# Mutating a minibinder against a Shimazuella YolD-like protein

The target was a YolD-like protein from Shimazuella, possibly a single domain of it: MYRSLLETSQALPIPAVPYITMENDIMYKLEHAFSIEKPLLILYQSPFGHHQFSGYITEIATHDQWICMENGMLTKRIGIEDILLVVEWK

The starting design was a 71-residue minibinder: QNQFEVEISYSKKAKDPRVLALIARVFMAALGLSEEEVRDILIDKFGVSPETAEEAIRRGKEQIEAFRRQQ

In silico complex, binder last:
Amino acid sequence: MYRSLLETSQALPIPAVPYITMENDIMYKLEHAFSIEKPLLILYQSPFGHHQFSGYITEIATHDQWICMENGMLTKRIGIEDILLVVEWK
Amino acid sequence: QNQFEVEISYSKKAKDPRVLALIARVFMAALGLSEEEVRDILIDKFGVSPETAEEAIRRGKEQIEAFRRQQ
Repeated sequence: MYRSLLETSQALPIPAVPYITMENDIMYKLEHAFSIEKPLLILYQSPFGHHQFSGYITEIATHDQWICMENGMLTKRIGIEDILLVVEWK
Repeated sequence: QNQFEVEISYSKKAKDPRVLALIARVFMAALGLSEEEVRDILIDKFGVSPETAEEAIRRGKEQIEAFRRQQ
């Protein structure tokens, strides 16, 4: 009788994958992050290609459908319909 | 030990292959995900084909390598 070290070793730990949820409402995410002053990483498009901005939302113009964001150096106005991905670390 | 909670919202426009490559780059370089983890997310959550997911990963890796060569 002998015991396999692998048999006694375990259910292996589940890989530490980020909890990822798919939101159907980008606008809700923007408003929420703005209200709690949380930074976001935003991927967006323009006529010149695809861009990335990480920073804080400083203004949301719901009627005109744009946001303003800033980090320590740059300020950017981004059309909400141009936003492709919003990443928020909890 | 560390709980990584990341909420991601995406537009249907994000299924463009060029955008998917940028997303794959963000997942690997910024979030530290493995190729297998990125592949699984793209297929299971974004609903793209395995072929589309592999192409996005390949292009994302190329972009990461190009950036590192400029360092």

All structures and binding outcomes here are computational predictions, and none came from an assay.

The binder's first strand lay between two target strands, hydrogen-bonding to the backbones of Tyr19 to Glu23 on one side and Leu84 to Lys90 on the other. Its first two helices covered a largely hydrophobic target surface that included Pro18, Ile20, Met22, Leu43, Leu85 and Trp89.

## 1. E7Q + L31E

Binder Glu7 formed salt bridges with target Lys29 and Lys90, despite lying near target Glu23 and Glu88. Binder Leu31 rested on target Trp89. As a variant of the starting design, this mutant was predicted to be a far weaker binder. It could not be placed reliably on the target. Losing the salt bridges or putting a charge against tryptophan could each explain that.

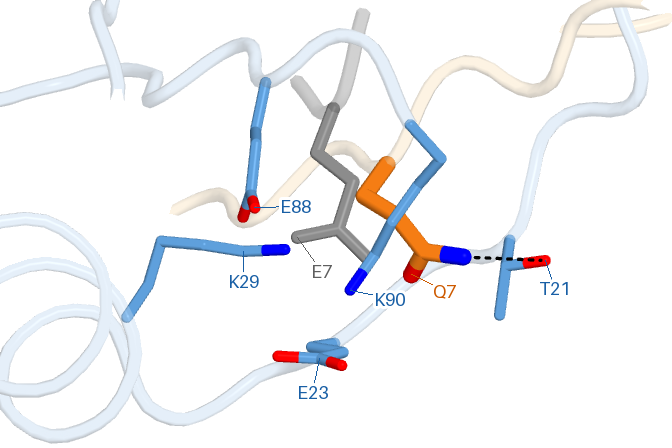
E7Q near target Lys29 and Lys90, with the old side chain gray, the new one orange and target residues blue. Each close-up shows one of several predicted models, with close polar atoms joined by dashes; the discussion ignores those that don't recur across predictions.

## 2. K13S + A14Y + V19K + I41Y

Binder Lys13 hydrogen-bonded to the backbone of target Glu81, and Ala14 grazed target Leu84. Binder Val19 contacted target His50 and Leu84, while Ile41 met target Ile20. The bottom line was much poorer predicted binding, with no dependable docking arrangement. Lysine may have suited the nonpolar contact badly, or the tyrosines may have crowded it.

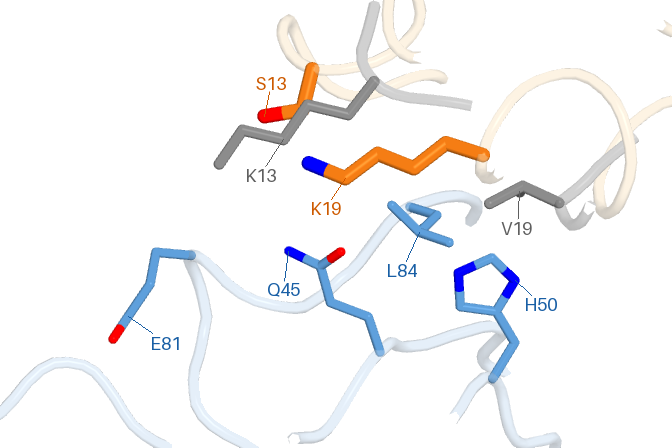
V19K and K13S with target Gln45, His50, Glu81 and Leu84.

## 3. F4Y + E5R + L22F + I41Q

Binder Phe4 touched target Pro18, Glu5 touched target Tyr19 and Lys90, Leu22 met target Leu43, and Ile41 met target Ile20. This mutant was computed to bind more weakly than the starting design. Tyr4 shifted to target Trp89, and Phe22 additionally reached target His50 and Gln52. However, Tyr4 and Arg5 both left target Tyr19, and Gln41 had no lasting contact. Those losses may have outweighed the gains.

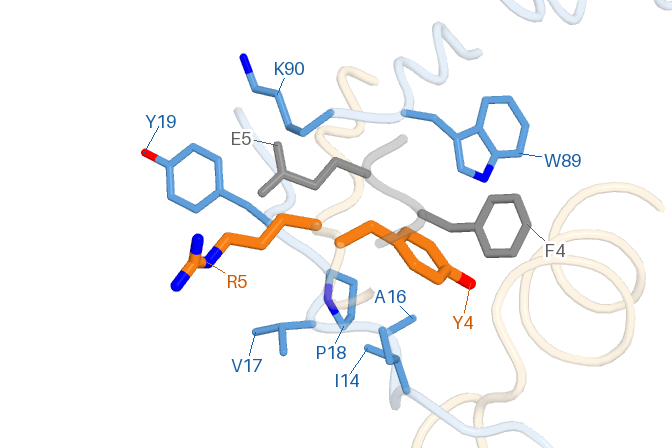
E5R and F4Y with target Pro18, Tyr19, Trp89 and Lys90.

## 4. V6I + K45F

Binder Val6 sat against target Pro18 and Trp89, and Lys45 lay along target Met22. Against the target, this form performed worse in prediction than the starting design. Both replacements kept those partners, and Ile6 added a backbone hydrogen bond to target Thr21. The contacts did not explain the decline.

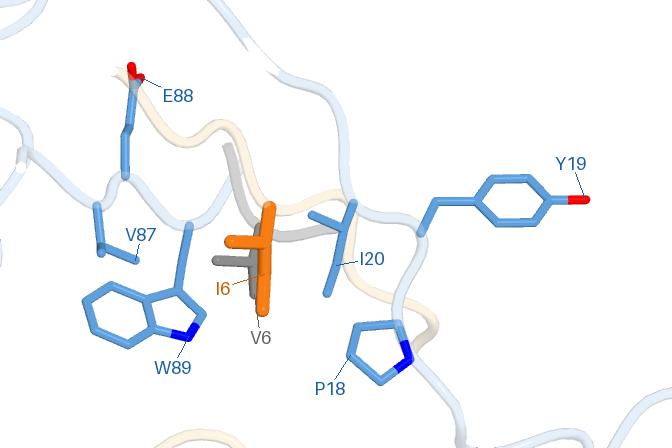
V6I with target Pro18, Tyr19, Ile20 and Trp89.

## 5. I8Y + Y10K + R25F + F46L

Binder Ile8 contacted target Ile20 and Leu85, Tyr10 met target Met22, Arg25 brushed target Gln52, and Phe46 covered target Met22 and Leu85. The models suggested that these mutations greatly weakened binding. The complex was too uncertain to read, but a large ring at 8 or a charge at 10 might have disrupted this hydrophobic cluster.

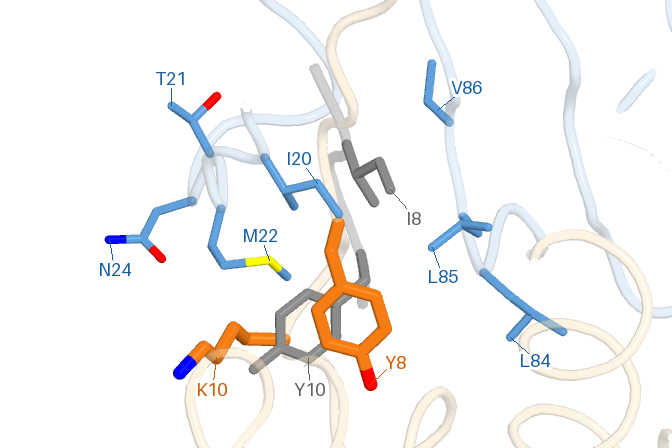
I8Y and Y10K overlaid on the earlier design's pose, near target Ile20, Met22 and Leu85.

## 6. E5D + V6S + E7K + S11M

Binder Glu5, Val6 and Glu7 paired with the target strands, their side chains reaching target Tyr19, Trp89 and Lys90, among others. Binder Ser11 bonded to the backbone of target Leu84. This variant was a far weaker predicted binder, and no trustworthy complex emerged. Lys7 would face the lysines that had attracted glutamate, while serine and aspartate favor strands less than the residues they replaced. Any of these could have contributed.

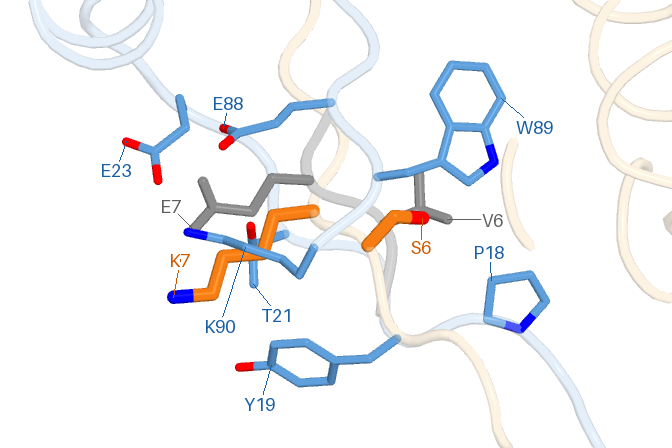
E7K and V6S overlaid on the earlier design's pose, near target Pro18, Trp89 and Lys90.

## 7. S9N + Y10W + I23L + E37M

Binder Ser9 lay beside target Glu23 and bonded to the backbone of target Val86. Binder Tyr10, Ile23 and Glu37 touched target Met22, Leu85 and Val17, respectively. The net result was much poorer modelled binding, without a well-defined position on the target. Larger side chains at 9 and 10 may have obstructed strand pairing.

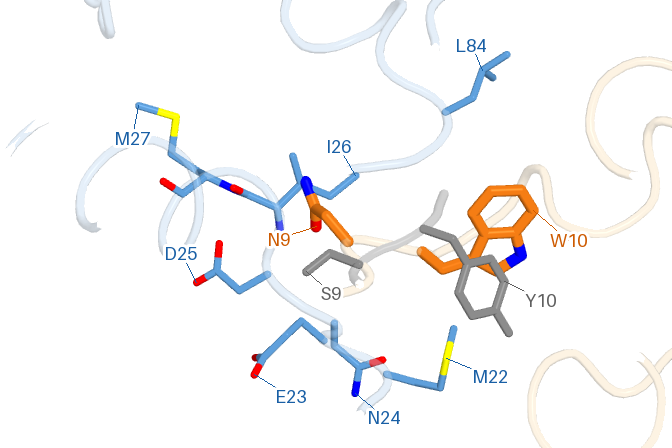
S9N and Y10W overlaid on the earlier design's pose, near target Met22, Glu23 and Ile26.

## 8. I8V + Y10F

Binder Ile8 sat against target Ile20 and Leu85, and Tyr10 against target Met22. This mutant was predicted to bind far more strongly, and it became the best design so far. Val8 kept its backbone bonds and contacted target Met22 and Leu85, while Phe10 stayed on Met22. Binder Phe4 gained target Trp89, and Ser9 hydrogen-bonded to the backbone of target Glu23. Trimming a methyl and a hydroxyl may have let the strand settle closer, though neither mutation was tested alone.

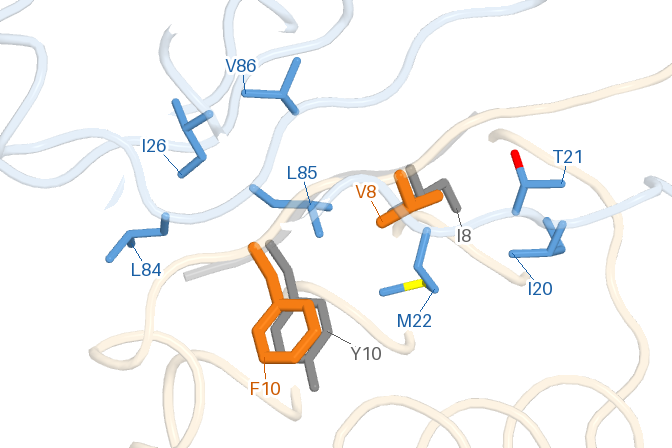
I8V and Y10F with target Ile20, Met22 and Leu85.

## 9. F4Y + A14G

Binder Phe4 now touched target Ala16, Pro18 and Trp89, and Ala14 skimmed target Leu84. This form performed far worse in prediction than the best design so far. Tyr4 kept Pro18 and Trp89 but lost Ala16. Gly14 made no stable contact, and binder Ser11 no longer leaned on target Leu84. Glycine may have loosened the loop, but its effect was not separated from tyrosine's.

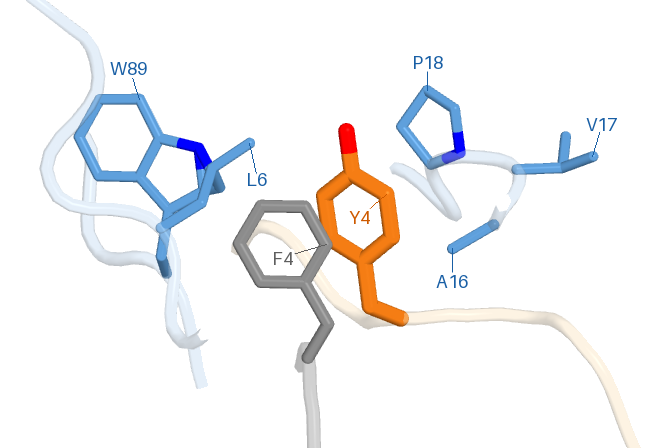
F4Y with target Ala16, Pro18 and Trp89.

## 10. F4N + F10D

Binder Phe4 lay against target Ala16, Pro18 and Trp89, and Phe10 against target Met22. The calculations indicated that these mutations sharply weakened binding and left the binder's placement unresolved. Small polar groups probably could not replace the hydrophobic contacts at both ends of the strand.

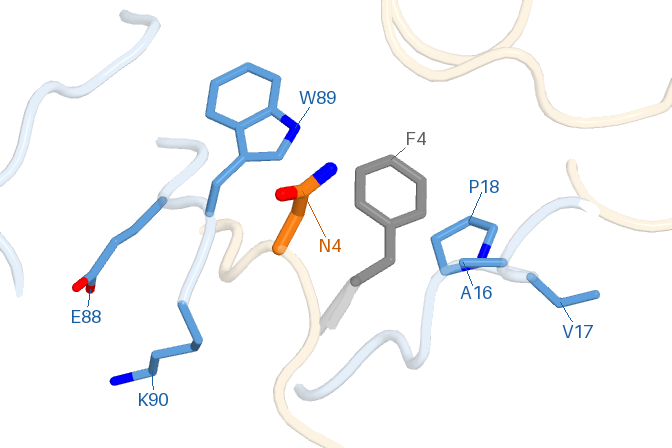
F4N overlaid on the earlier design's pose, near target Pro18 and Trp89.

## 11. S9I + L22Y + A30W + K45L

Binder Ser9 bonded to target Glu23 and Val86 and touched target Ile26. Binder Leu22 met target Leu43, Ala30 grazed target Leu41, and Lys45 met target Met22. This variant was expected to be a far weaker binder, and it yielded no credible complex. Isoleucine cannot make a side-chain hydrogen bond as serine can, and the new rings may have been too bulky.

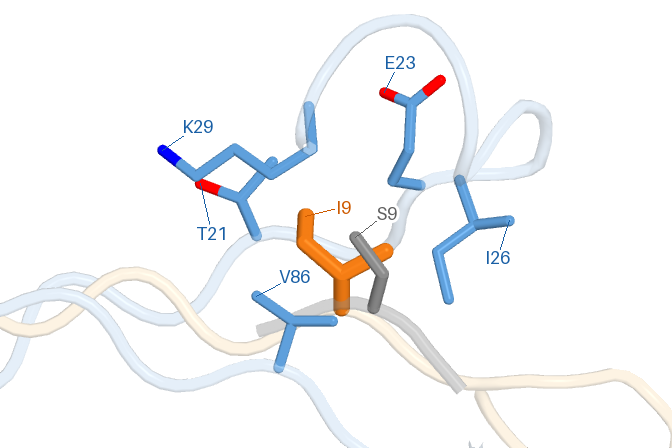
S9I with target Glu23, Ile26 and Val86.

## 12. F10V

Binder Phe10 rested on target Met22. The verdict was improved predicted binding, making this the best design so far. Val10 contacted target Leu85 instead. At the strand's other end, binder Asn2 and Phe4 gained backbone bonds to target Val17, and Gln3 met target Tyr19. Valine's preference for strands may have helped extend the pairing.

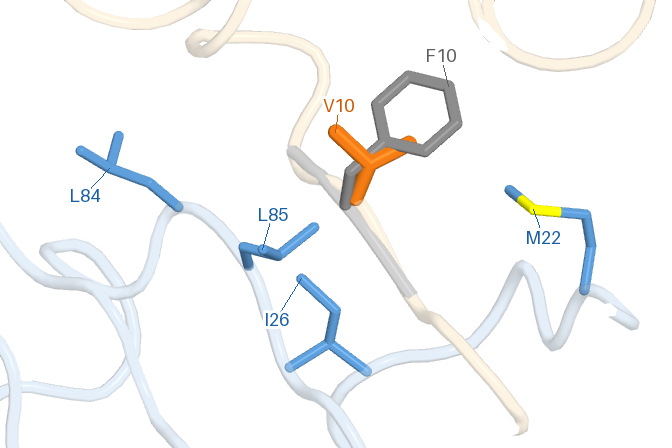
F10V with target Met22, Leu84 and Leu85.

## 13. V10F + A30N

Binder Val10 touched target Leu85, while Ala30 had no persistent partner. This mutant was computed to bind more weakly than the best design so far. Phe10 returned to target Met22 and Asn30 reached target Leu41, but the backbone bonds to target Val17 disappeared. Undoing F10V could have accounted for the decline, leaving asparagine's role unclear.

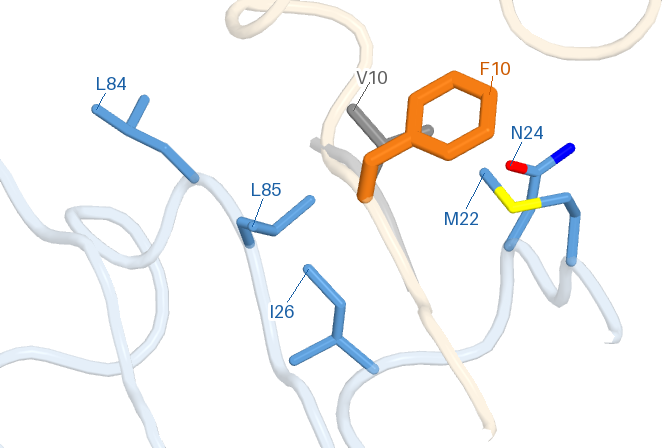
V10F with target Met22, Ile26 and Leu85.

## 14. F4Y + V10F + K12A + V26I

Binder Phe4 contacted target Ala16 through Pro18 and Trp89, and Val10 met target Leu85. Binder Lys12 had no regular partner, and Val26 just reached target Gln52. This form performed better in prediction and became the best design so far. Tyr4 kept phenylalanine's contacts, including the backbone bond to target Val17, even with Phe10 back on target Met22. Ile26 sat more fully against Gln52, Ala12 stayed free, and binder Ala14 settled on target Leu84. F4Y and V10F had both appeared in less successful mutants, so their effects probably depended on context, and no single mutation could be credited.

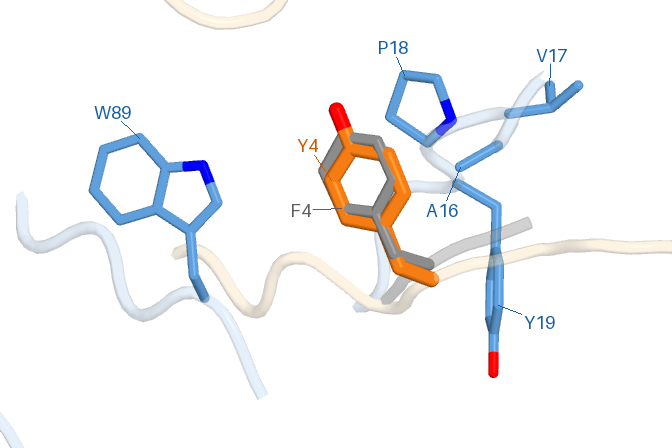
F4Y with target Ala16, Val17, Pro18 and Trp89.

## 15. S11D + F46R

Binder Ser11 touched target Leu84 and bonded to its backbone, while Phe46 covered target Leu85. The models suggested that this pair weakened binding. Asp11 retained serine's contacts, but Arg46 found no stable partner, and binder Val8 traded target Met22 and Leu85 for Val87. Replacing the ring with a charge may have unsettled the hydrophobic cluster.

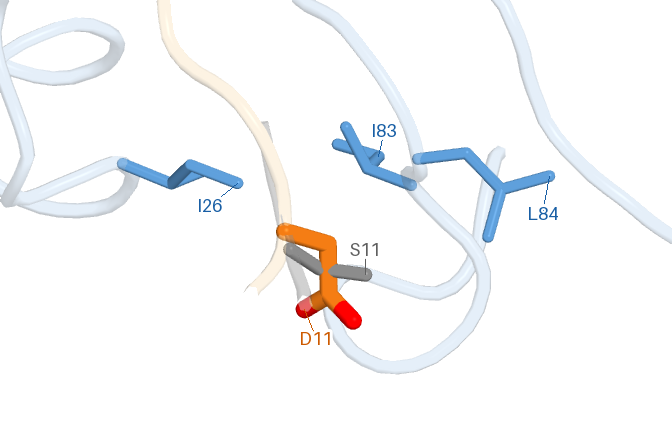
S11D with target Ile26, Ile83 and Leu84.

## 16. L31R

Binder Leu31 lay against target Trp89. This variant was predicted to be a far weaker binder than the best design so far, with no reliable bound arrangement. Together with the earlier mutant containing L31E, this suggested that the position needed a nonpolar side chain and tolerated neither charge.

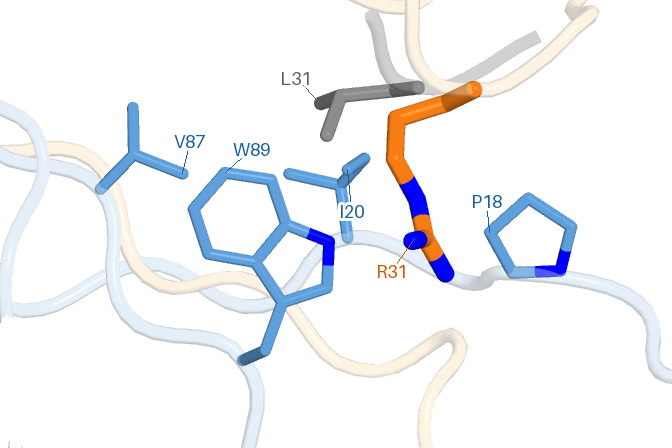
L31R overlaid on the earlier design's pose, near target Pro18, Ile20 and Trp89.

## What the target wants from a binder

Mutant 14 was the best overall, with a confidently modelled interface and far better predicted binding than the start. It carried F4Y + I8V + Y10F + K12A + V26I: QNQYEVEVSFSAKAKDPRVLALIARIFMAALGLSEEEVRDILIDKFGVSPETAEEAIRRGKEQIEAFRRQQ

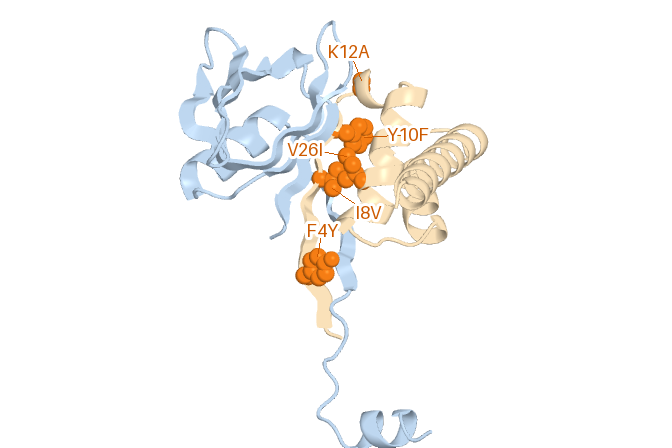
The final complex, with the target pale blue, the binder pale orange and side chains differing from the start as orange spheres.

The predictions favored a binder strand paired on both edges, with positions 2 to 11 carrying the backbone bonds. The best designs had an aromatic ring at 4 against target Pro18 and Trp89, valines at 6 and 8, and valine or phenylalanine at 10 near target Met22 and Leu85. They kept Glu7 for target Lys29 and Lys90, and small serines at 9 and 11.

Beyond the strand, the predictions favored nonpolar residues at binder positions 19, 22, 23, 31, 41 and 46. The clearest thing to avoid was replacing Leu31, beside target Trp89, with a charged residue. Charges at 10, 19 or 46, loss of the acid at 7, added bulk at 8 or 9, and glycine at 14 also fared poorly, although each was tried only alongside other mutations.